The surface this binder covers is mostly helical, a spread of leucines and phenylalanines mixed with polar side chains. It belongs to a predicted transcriptional regulator from Eubacteriales.

The target: MTDVLKALSDPHRQSILKMLAHQEMGACEIIHSIGLSQPAVSHHLKILRQARLITSQKQGKMVFYSLNKSGLKNFFNQINCFLHELSCFNDAMPRPSQLRQNPDLCESLGFKAEVCEKEV

The starting binder, three helices in 70 residues: SPATKAFVANIDRLIAFKDGKLPRPLTKAEVRDTVKAAQAALLEILKMLVPDPKSIEELERIQRLVFANN

In silico complex, binder last:
Amino acid sequence: MTDVLKALSDPHRQSILKMLAHQEMGACEIIHSIGLSQPAVSHHLKILRQARLITSQKQGKMVFYSLNKSGLKNFFNQINCFLHELSCFNDAMPRPSQLRQNPDLCESLGFKAEVCEKEV
Amino acid sequence: SPATKAFVANIDRLIAFKDGKLPRPLTKAEVRDTVKAAQAALLEILKMLVPDPKSIEELERIQRLVFANN
Repeated sequence: MTDVLKALSDPHRQSILKMLAHQEMGACEIIHSIGLSQPAVSHHLKILRQARLITSQKQGKMVFYSLNKSGLKNFFNQINCFLHELSCFNDAMPRPSQLRQNPDLCESLGFKAEVCEKEV
Repeated sequence: SPATKAFVANIDRLIAFKDGKLPRPLTKAEVRDTVKAAQAALLEILKMLVPDPKSIEELERIQRLVFANN
């Protein structure tokens, strides 16, 4: 959670994420678009990758970057759990019976499939 | 972006509240308002990063289910 918050706090990293939301990009394309030095852009890409917000793939001699959709989903779920806990203050996570009535919520909170299965 | 700044600021405030690092504790109403502001900002950020309508619909539905009792 804190890794993603740090990654999102920089305007250049936000710009990189916005560009990658539309298309996969090579490292050279990102450097050219941002207008920073290569070491500065490489540093930003490292931070975004360590936060699991982007992935990279090597295609021949070139490295291509894209959004990590599963990482974004995991972050969304972590934040929603954190906010839910605080909004109720004294409330725990929903009980297992309530989770089985809402299988999508149960899976989104990261419970195992066997916990989320309906008992009917 | 303004949504990103709002999100980070609200989350940092809530973390500091949970850790007991604020000069004074937030009231229940202040926590609720800060949570709502963070939720709205988070959804706006994710709409920008995941423009697929099906994914946006899923995110909005999950957020509603998580906070249905608030």

All structures and changes in binding here are computed, not measured. Each step mutates the binder and is compared with the reference, the best design so far.

Suppose Lys18→Arg/Val66→Ser were present: would we have a poorer binder? No, it is predicted to be about as good. In helix 1, position 18 trades a salt bridge with target Glu85 for contact with Phe82. In helix 3, serine loses valine's packing but keeps the backbone hydrogen bond to target His84. The starting design remains the reference.

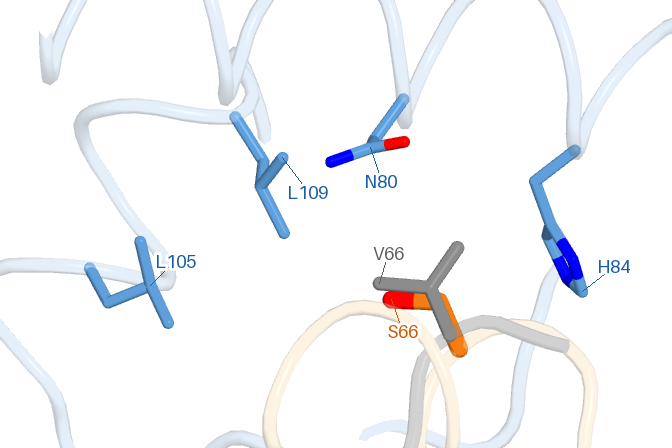
Val66→Ser, with the old side chain gray, the new one orange, and target Asn80, His84 and Leu105 blue. Throughout, dashed lines are the polar contacts of just the one model drawn; some don't hold up in repeat predictions, and the text doesn't count them.

Which way does binding move with Leu46→Arg/Gln63→Met? Neither way, in the prediction. Arginine in helix 2 still lies against target Phe76, perhaps through its long hydrocarbon stem, and position 63 only grazes the target before and after. The binder shifts, shedding some helix 3 contacts, and we keep neither mutation.

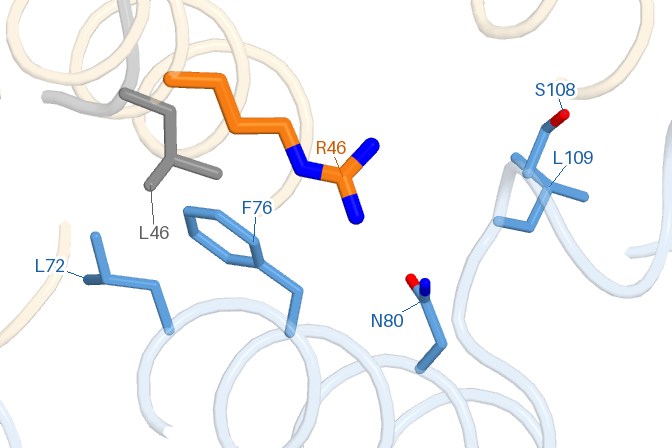
Leu46→Arg near target Leu72, Phe76 and Asn80.

So if I introduce Asp12→Pro/Leu14→Val, does binding go down? Yes, predicted binding plunges, and the binder cannot be placed reliably. Proline may break helix 1, while valine may fall short of target Phe82 and Leu86, which Leu14 reaches. Either could be responsible.

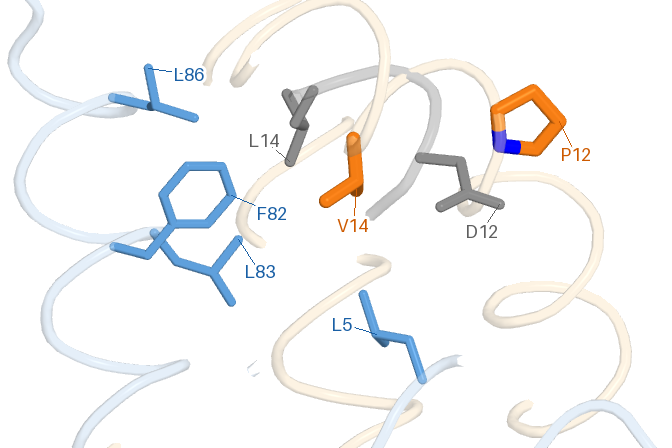
Asp12→Pro/Leu14→Val laid onto the earlier pose, with target Leu5, Phe82 and Leu86.

Would Phe17→Ala make a poorer binder? Yes, the model says so. The ring rests on target Leu86, whereas alanine meets Phe89 instead. The binder's Ile11 and Leu14 also lose target Phe82, suggesting that the ring helps seat helix 1.

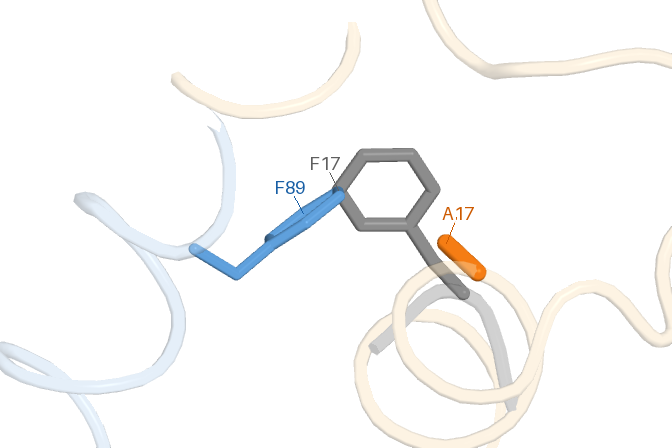
Phe17→Ala beside target Phe89, with the old binder laid onto the new pose.

For Ile62→Val, what is the direction of change? No real change is predicted. Though one carbon smaller, valine still reaches target Phe76 from helix 3. The reference stands.

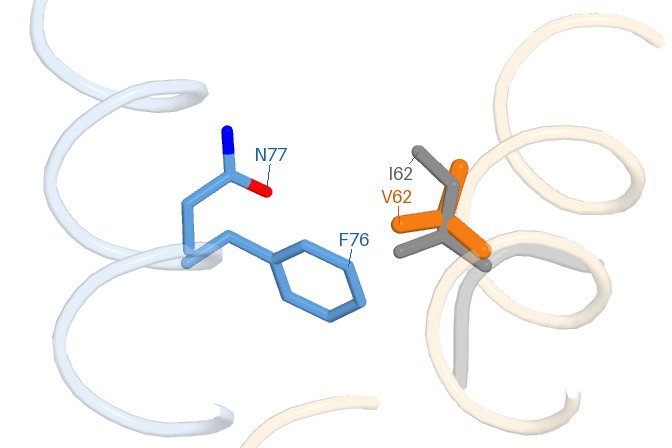
Ile62→Val overlaid in the new pose, near target Phe76 and Asn77.

If I introduce Phe17→Asp/Leu42→Asp, does binding drop? Yes, steeply in the calculation, which finds no trustworthy arrangement. Side chains that covered target Leu86, Phe76 and Ile79 become short and charged. Burying carboxylates there is probably costly, though we cannot divide the blame.

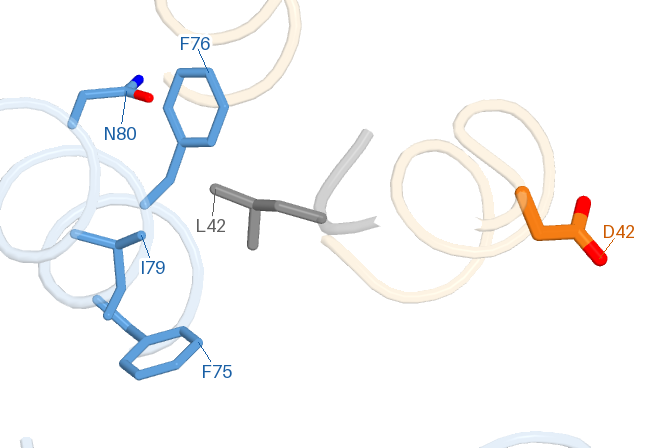
Leu42→Asp laid onto the earlier pose, with target Phe76, Ile79 and Asn80.

Suppose we had Leu42→Gln: would the binder be poorer? No, it is predicted to be far better. Leucine touches target Phe76 and Ile79 from helix 2; glutamine keeps Phe76 and hydrogen-bonds to Asn80. A neutral amide on a longer stem than aspartate's plausibly suits this border between greasy and polar surface. Among other rearrangements, the binder's Ile45 gains target Phe76, and its Ile62 moves to target Asn80. This becomes the reference.

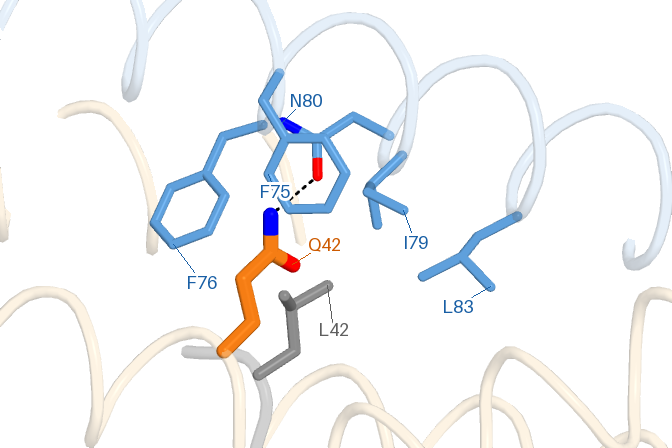
Leu42→Gln among target Phe76, Ile79 and Asn80.

Where does Lys18→Leu/Ile62→Thr take binding? Downward, by prediction, despite some new contacts elsewhere. Leucine retains target Phe82 and Leu86 but loses the Glu85 salt bridge, while threonine still meets target Asn80. The Arg18 variant lost that bridge without apparent harm, so the cause is uncertain.

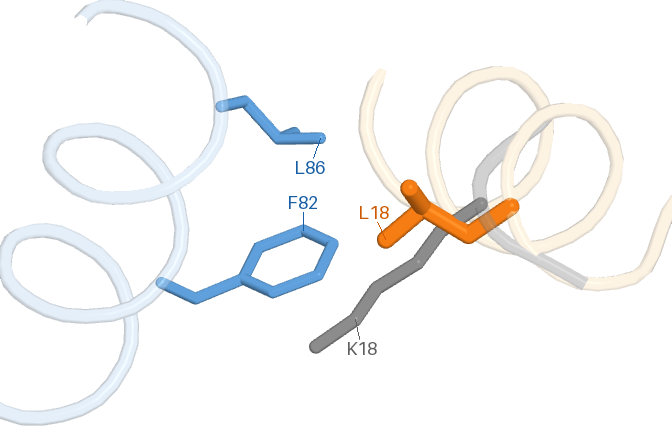
Lys18→Leu overlaid in the new pose, beside target Phe82 and Leu86.

And if I introduce Leu59→Arg, does binding fall? Yes, the computed fall is large. Leucine in helix 3 leans on target Phe76, but arginine finds no lasting partner and the binder shifts. That contact also vanished harmlessly with Leu46→Arg/Gln63→Met, so accommodating a bulky charge here may be the greater problem.

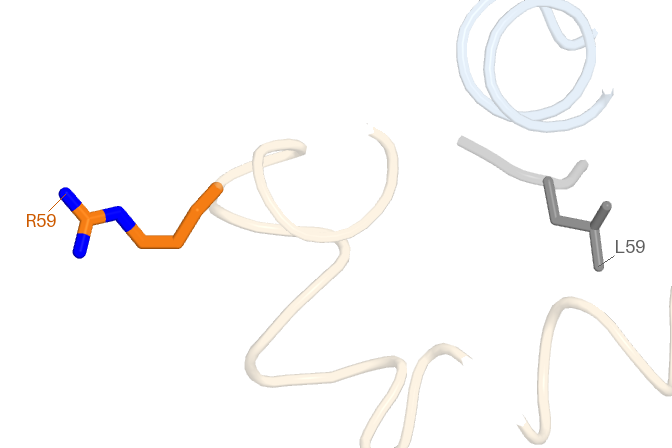
Leu59→Arg, with the old binder laid onto the new pose.

Imagine Thr4→Met/Val35→Ile: is this a poorer binder? No, a better one is predicted. In helix 1, methionine keeps target Gln14 and exchanges Leu8 for Leu17. In helix 2, isoleucine keeps target Leu83 and adds Ser87. Both larger side chains may fill spare room, but neither is tested alone. The pair joins Gln42 in the reference.

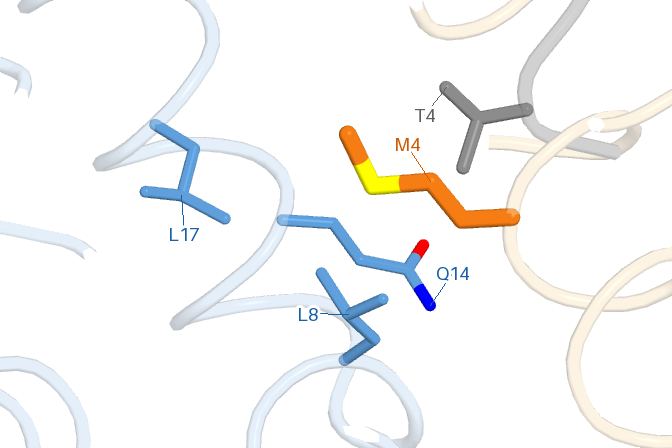
Thr4→Met near target Leu8, Gln14 and Leu17.

In which direction does Leu46→Ala move binding? Downward, in the model. Alanine still touches target Phe76, but the binder's Ser1 and Val50 lose packing against target Gln14 and Lys69, respectively. Since arginine was tolerated earlier, side-chain length may matter here.

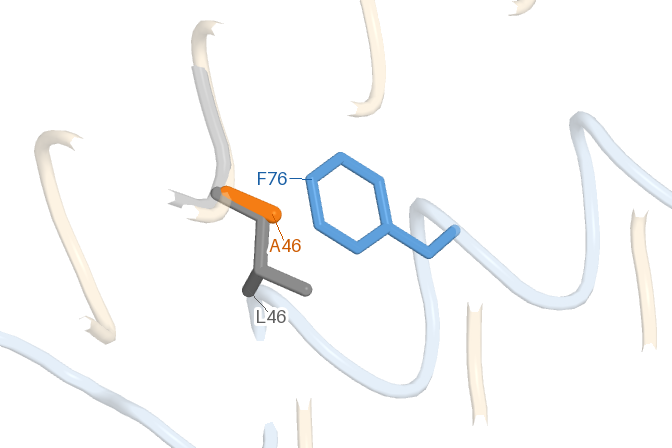
Leu46→Ala overlaid in the new pose, beside target Phe76.

So with Met4→Leu/Met48→Glu, does binding go down? Yes, it is expected to drop. Position 4 returns from target Leu17 to Leu8, and glutamate in helix 2 only brushes target Lys18, where methionine lay snugly. The opposite charges yield no salt bridge, and either mutation could account for the loss.

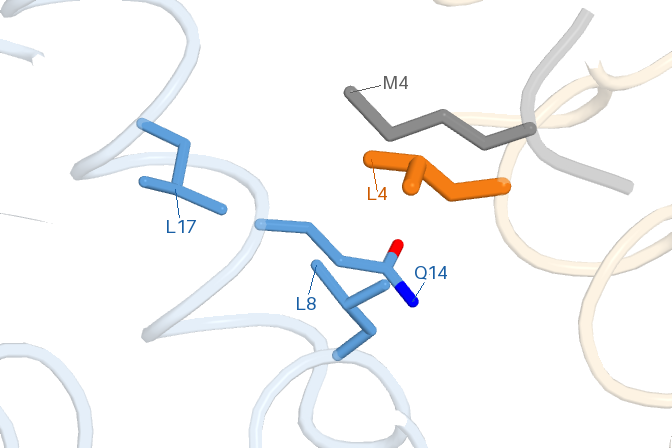
Met4→Leu near target Leu8, Gln14 and Leu17.

Suppose Ile45→Val were present: would binding suffer? No, it is modelled as about equal. The smaller branched side chain preserves this helix 2 contact with target Phe76, which seems sufficient. We retain isoleucine.

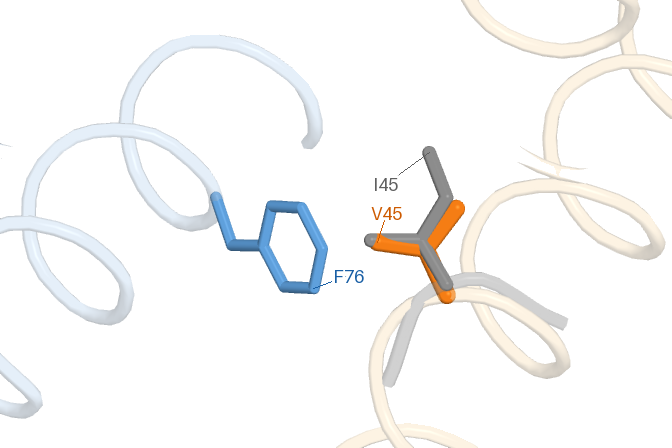
Ile45→Val beside target Phe76.

For Phe17→Ile/Pro23→Trp, which way does binding go? The prediction points downward. Isoleucine loses the ring's contact with target Leu86, and loop position 23 has no stable partner either way. This echoes the alanine result at 17, although tryptophan may contribute.

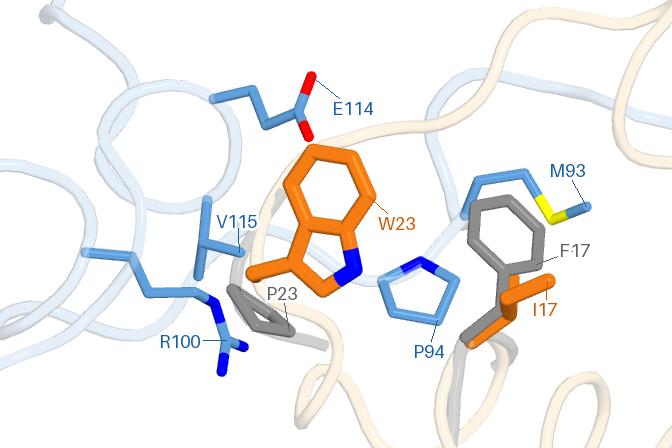
Phe17→Ile/Pro23→Trp overlaid in the new pose, with target Met93, Pro94 and Arg100.

If I introduce Leu22→Phe, do we lose binding strength? Yes, according to the calculation. Neither side chain engages the target steadily from this loop, so the contacts do not explain it.

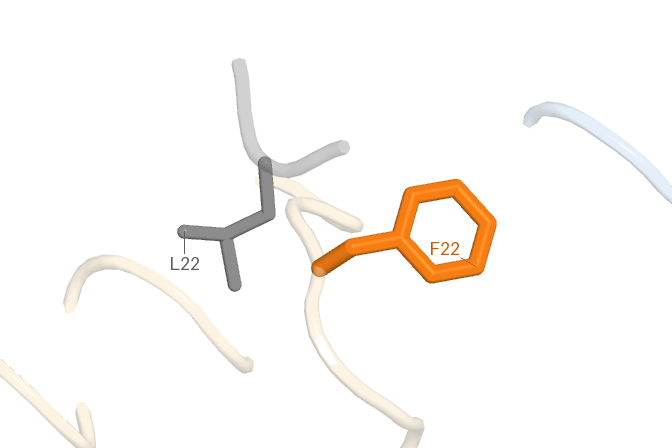
Leu22→Phe in the binder.

Would Val66→Thr leave us with a poorer binder? No, predicted binding is much the same. Threonine gives up target Leu83 and His84 but keeps a backbone hydrogen bond to Ser87. As with serine, valine's packing seems dispensable. The reference is unchanged.

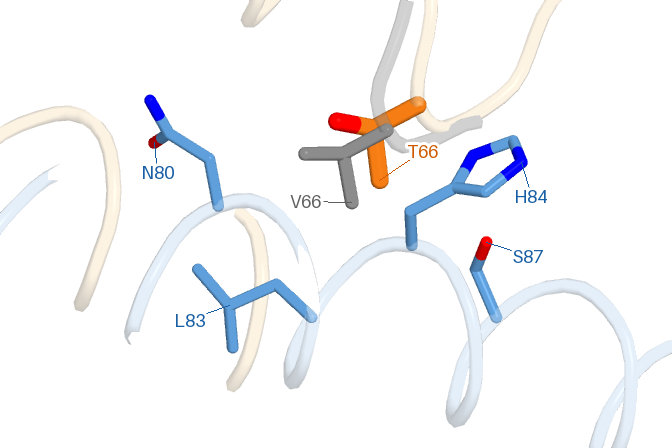
Val66→Thr near target Leu83, His84 and Ser87.

What direction does binding take with Lys5→Arg/Asn69→Leu? It stays about level in the model. Either basic residue merely skims target Gln14, and loop position 69 loses only glancing contact with target Cys88 and Asp91. Neither mutation is carried forward.

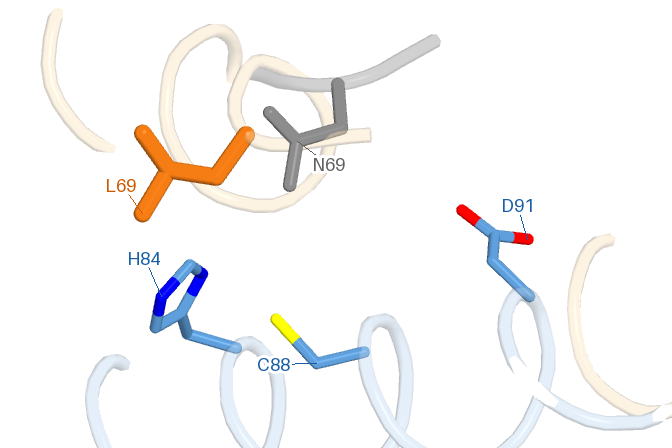
Asn69→Leu with target His84, Cys88 and Asp91.

So if I introduce Phe7→Val, does binding go down? Yes, it is predicted to drop sharply. The ring in helix 1 nestles among target Leu5, Leu8, Phe75 and Ile79. Valine holds none of them, probably for lack of reach, and the binder adopts a different pose.

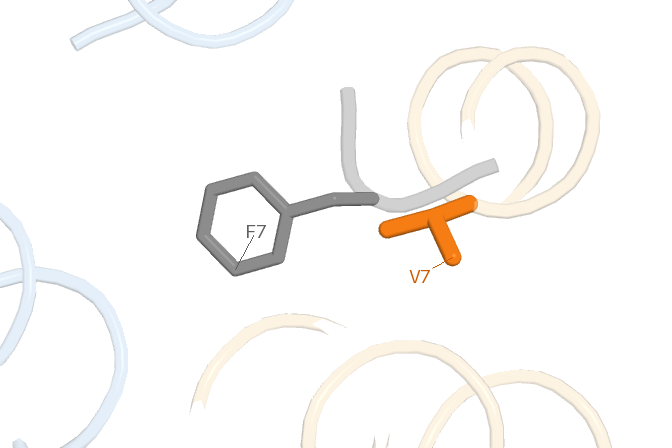
Phe7→Val, with the old binder laid onto the new pose.

The best design overall carries Thr4→Met/Val35→Ile/Leu42→Gln. It is predicted to bind far better than the start, with a confidently modelled interface.

Its sequence: SPAMKAFVANIDRLIAFKDGKLPRPLTKAEVRDTIKAAQAAQLEILKMLVPDPKSIEELERIQRLVFANN

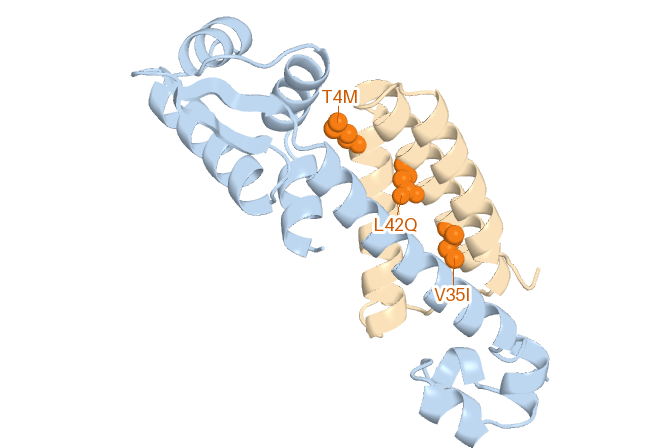
The final complex, with the target pale blue, the binder pale orange, and side chains that differ from the start as orange spheres.

What, then, does this target want? The predictions favor large hydrophobic side chains along binder helix 1: Phe7 in the cluster around target Phe75 and Ile79, Phe17 against target Leu86, and probably Leu14 beside it. The clearest gain comes from a neutral amide, Gln42, which touches target Phe76 while hydrogen-bonding to Asn80. Nearby, the binder does best with leucine at 59 and a long side chain at 46. Its Met4 and Ile35 are favored as a pair, extending coverage to target Leu17 and Ser87.

The predictions tolerate valine at binder positions 45 or 62 and a small polar residue at 66. They argue against shrinking 7, 17 or 46, placing arginine at 59, or putting phenylalanine at 22. On the weaker evidence of paired mutations, they also discourage proline within helix 1 and aspartate against the target's hydrophobic surface.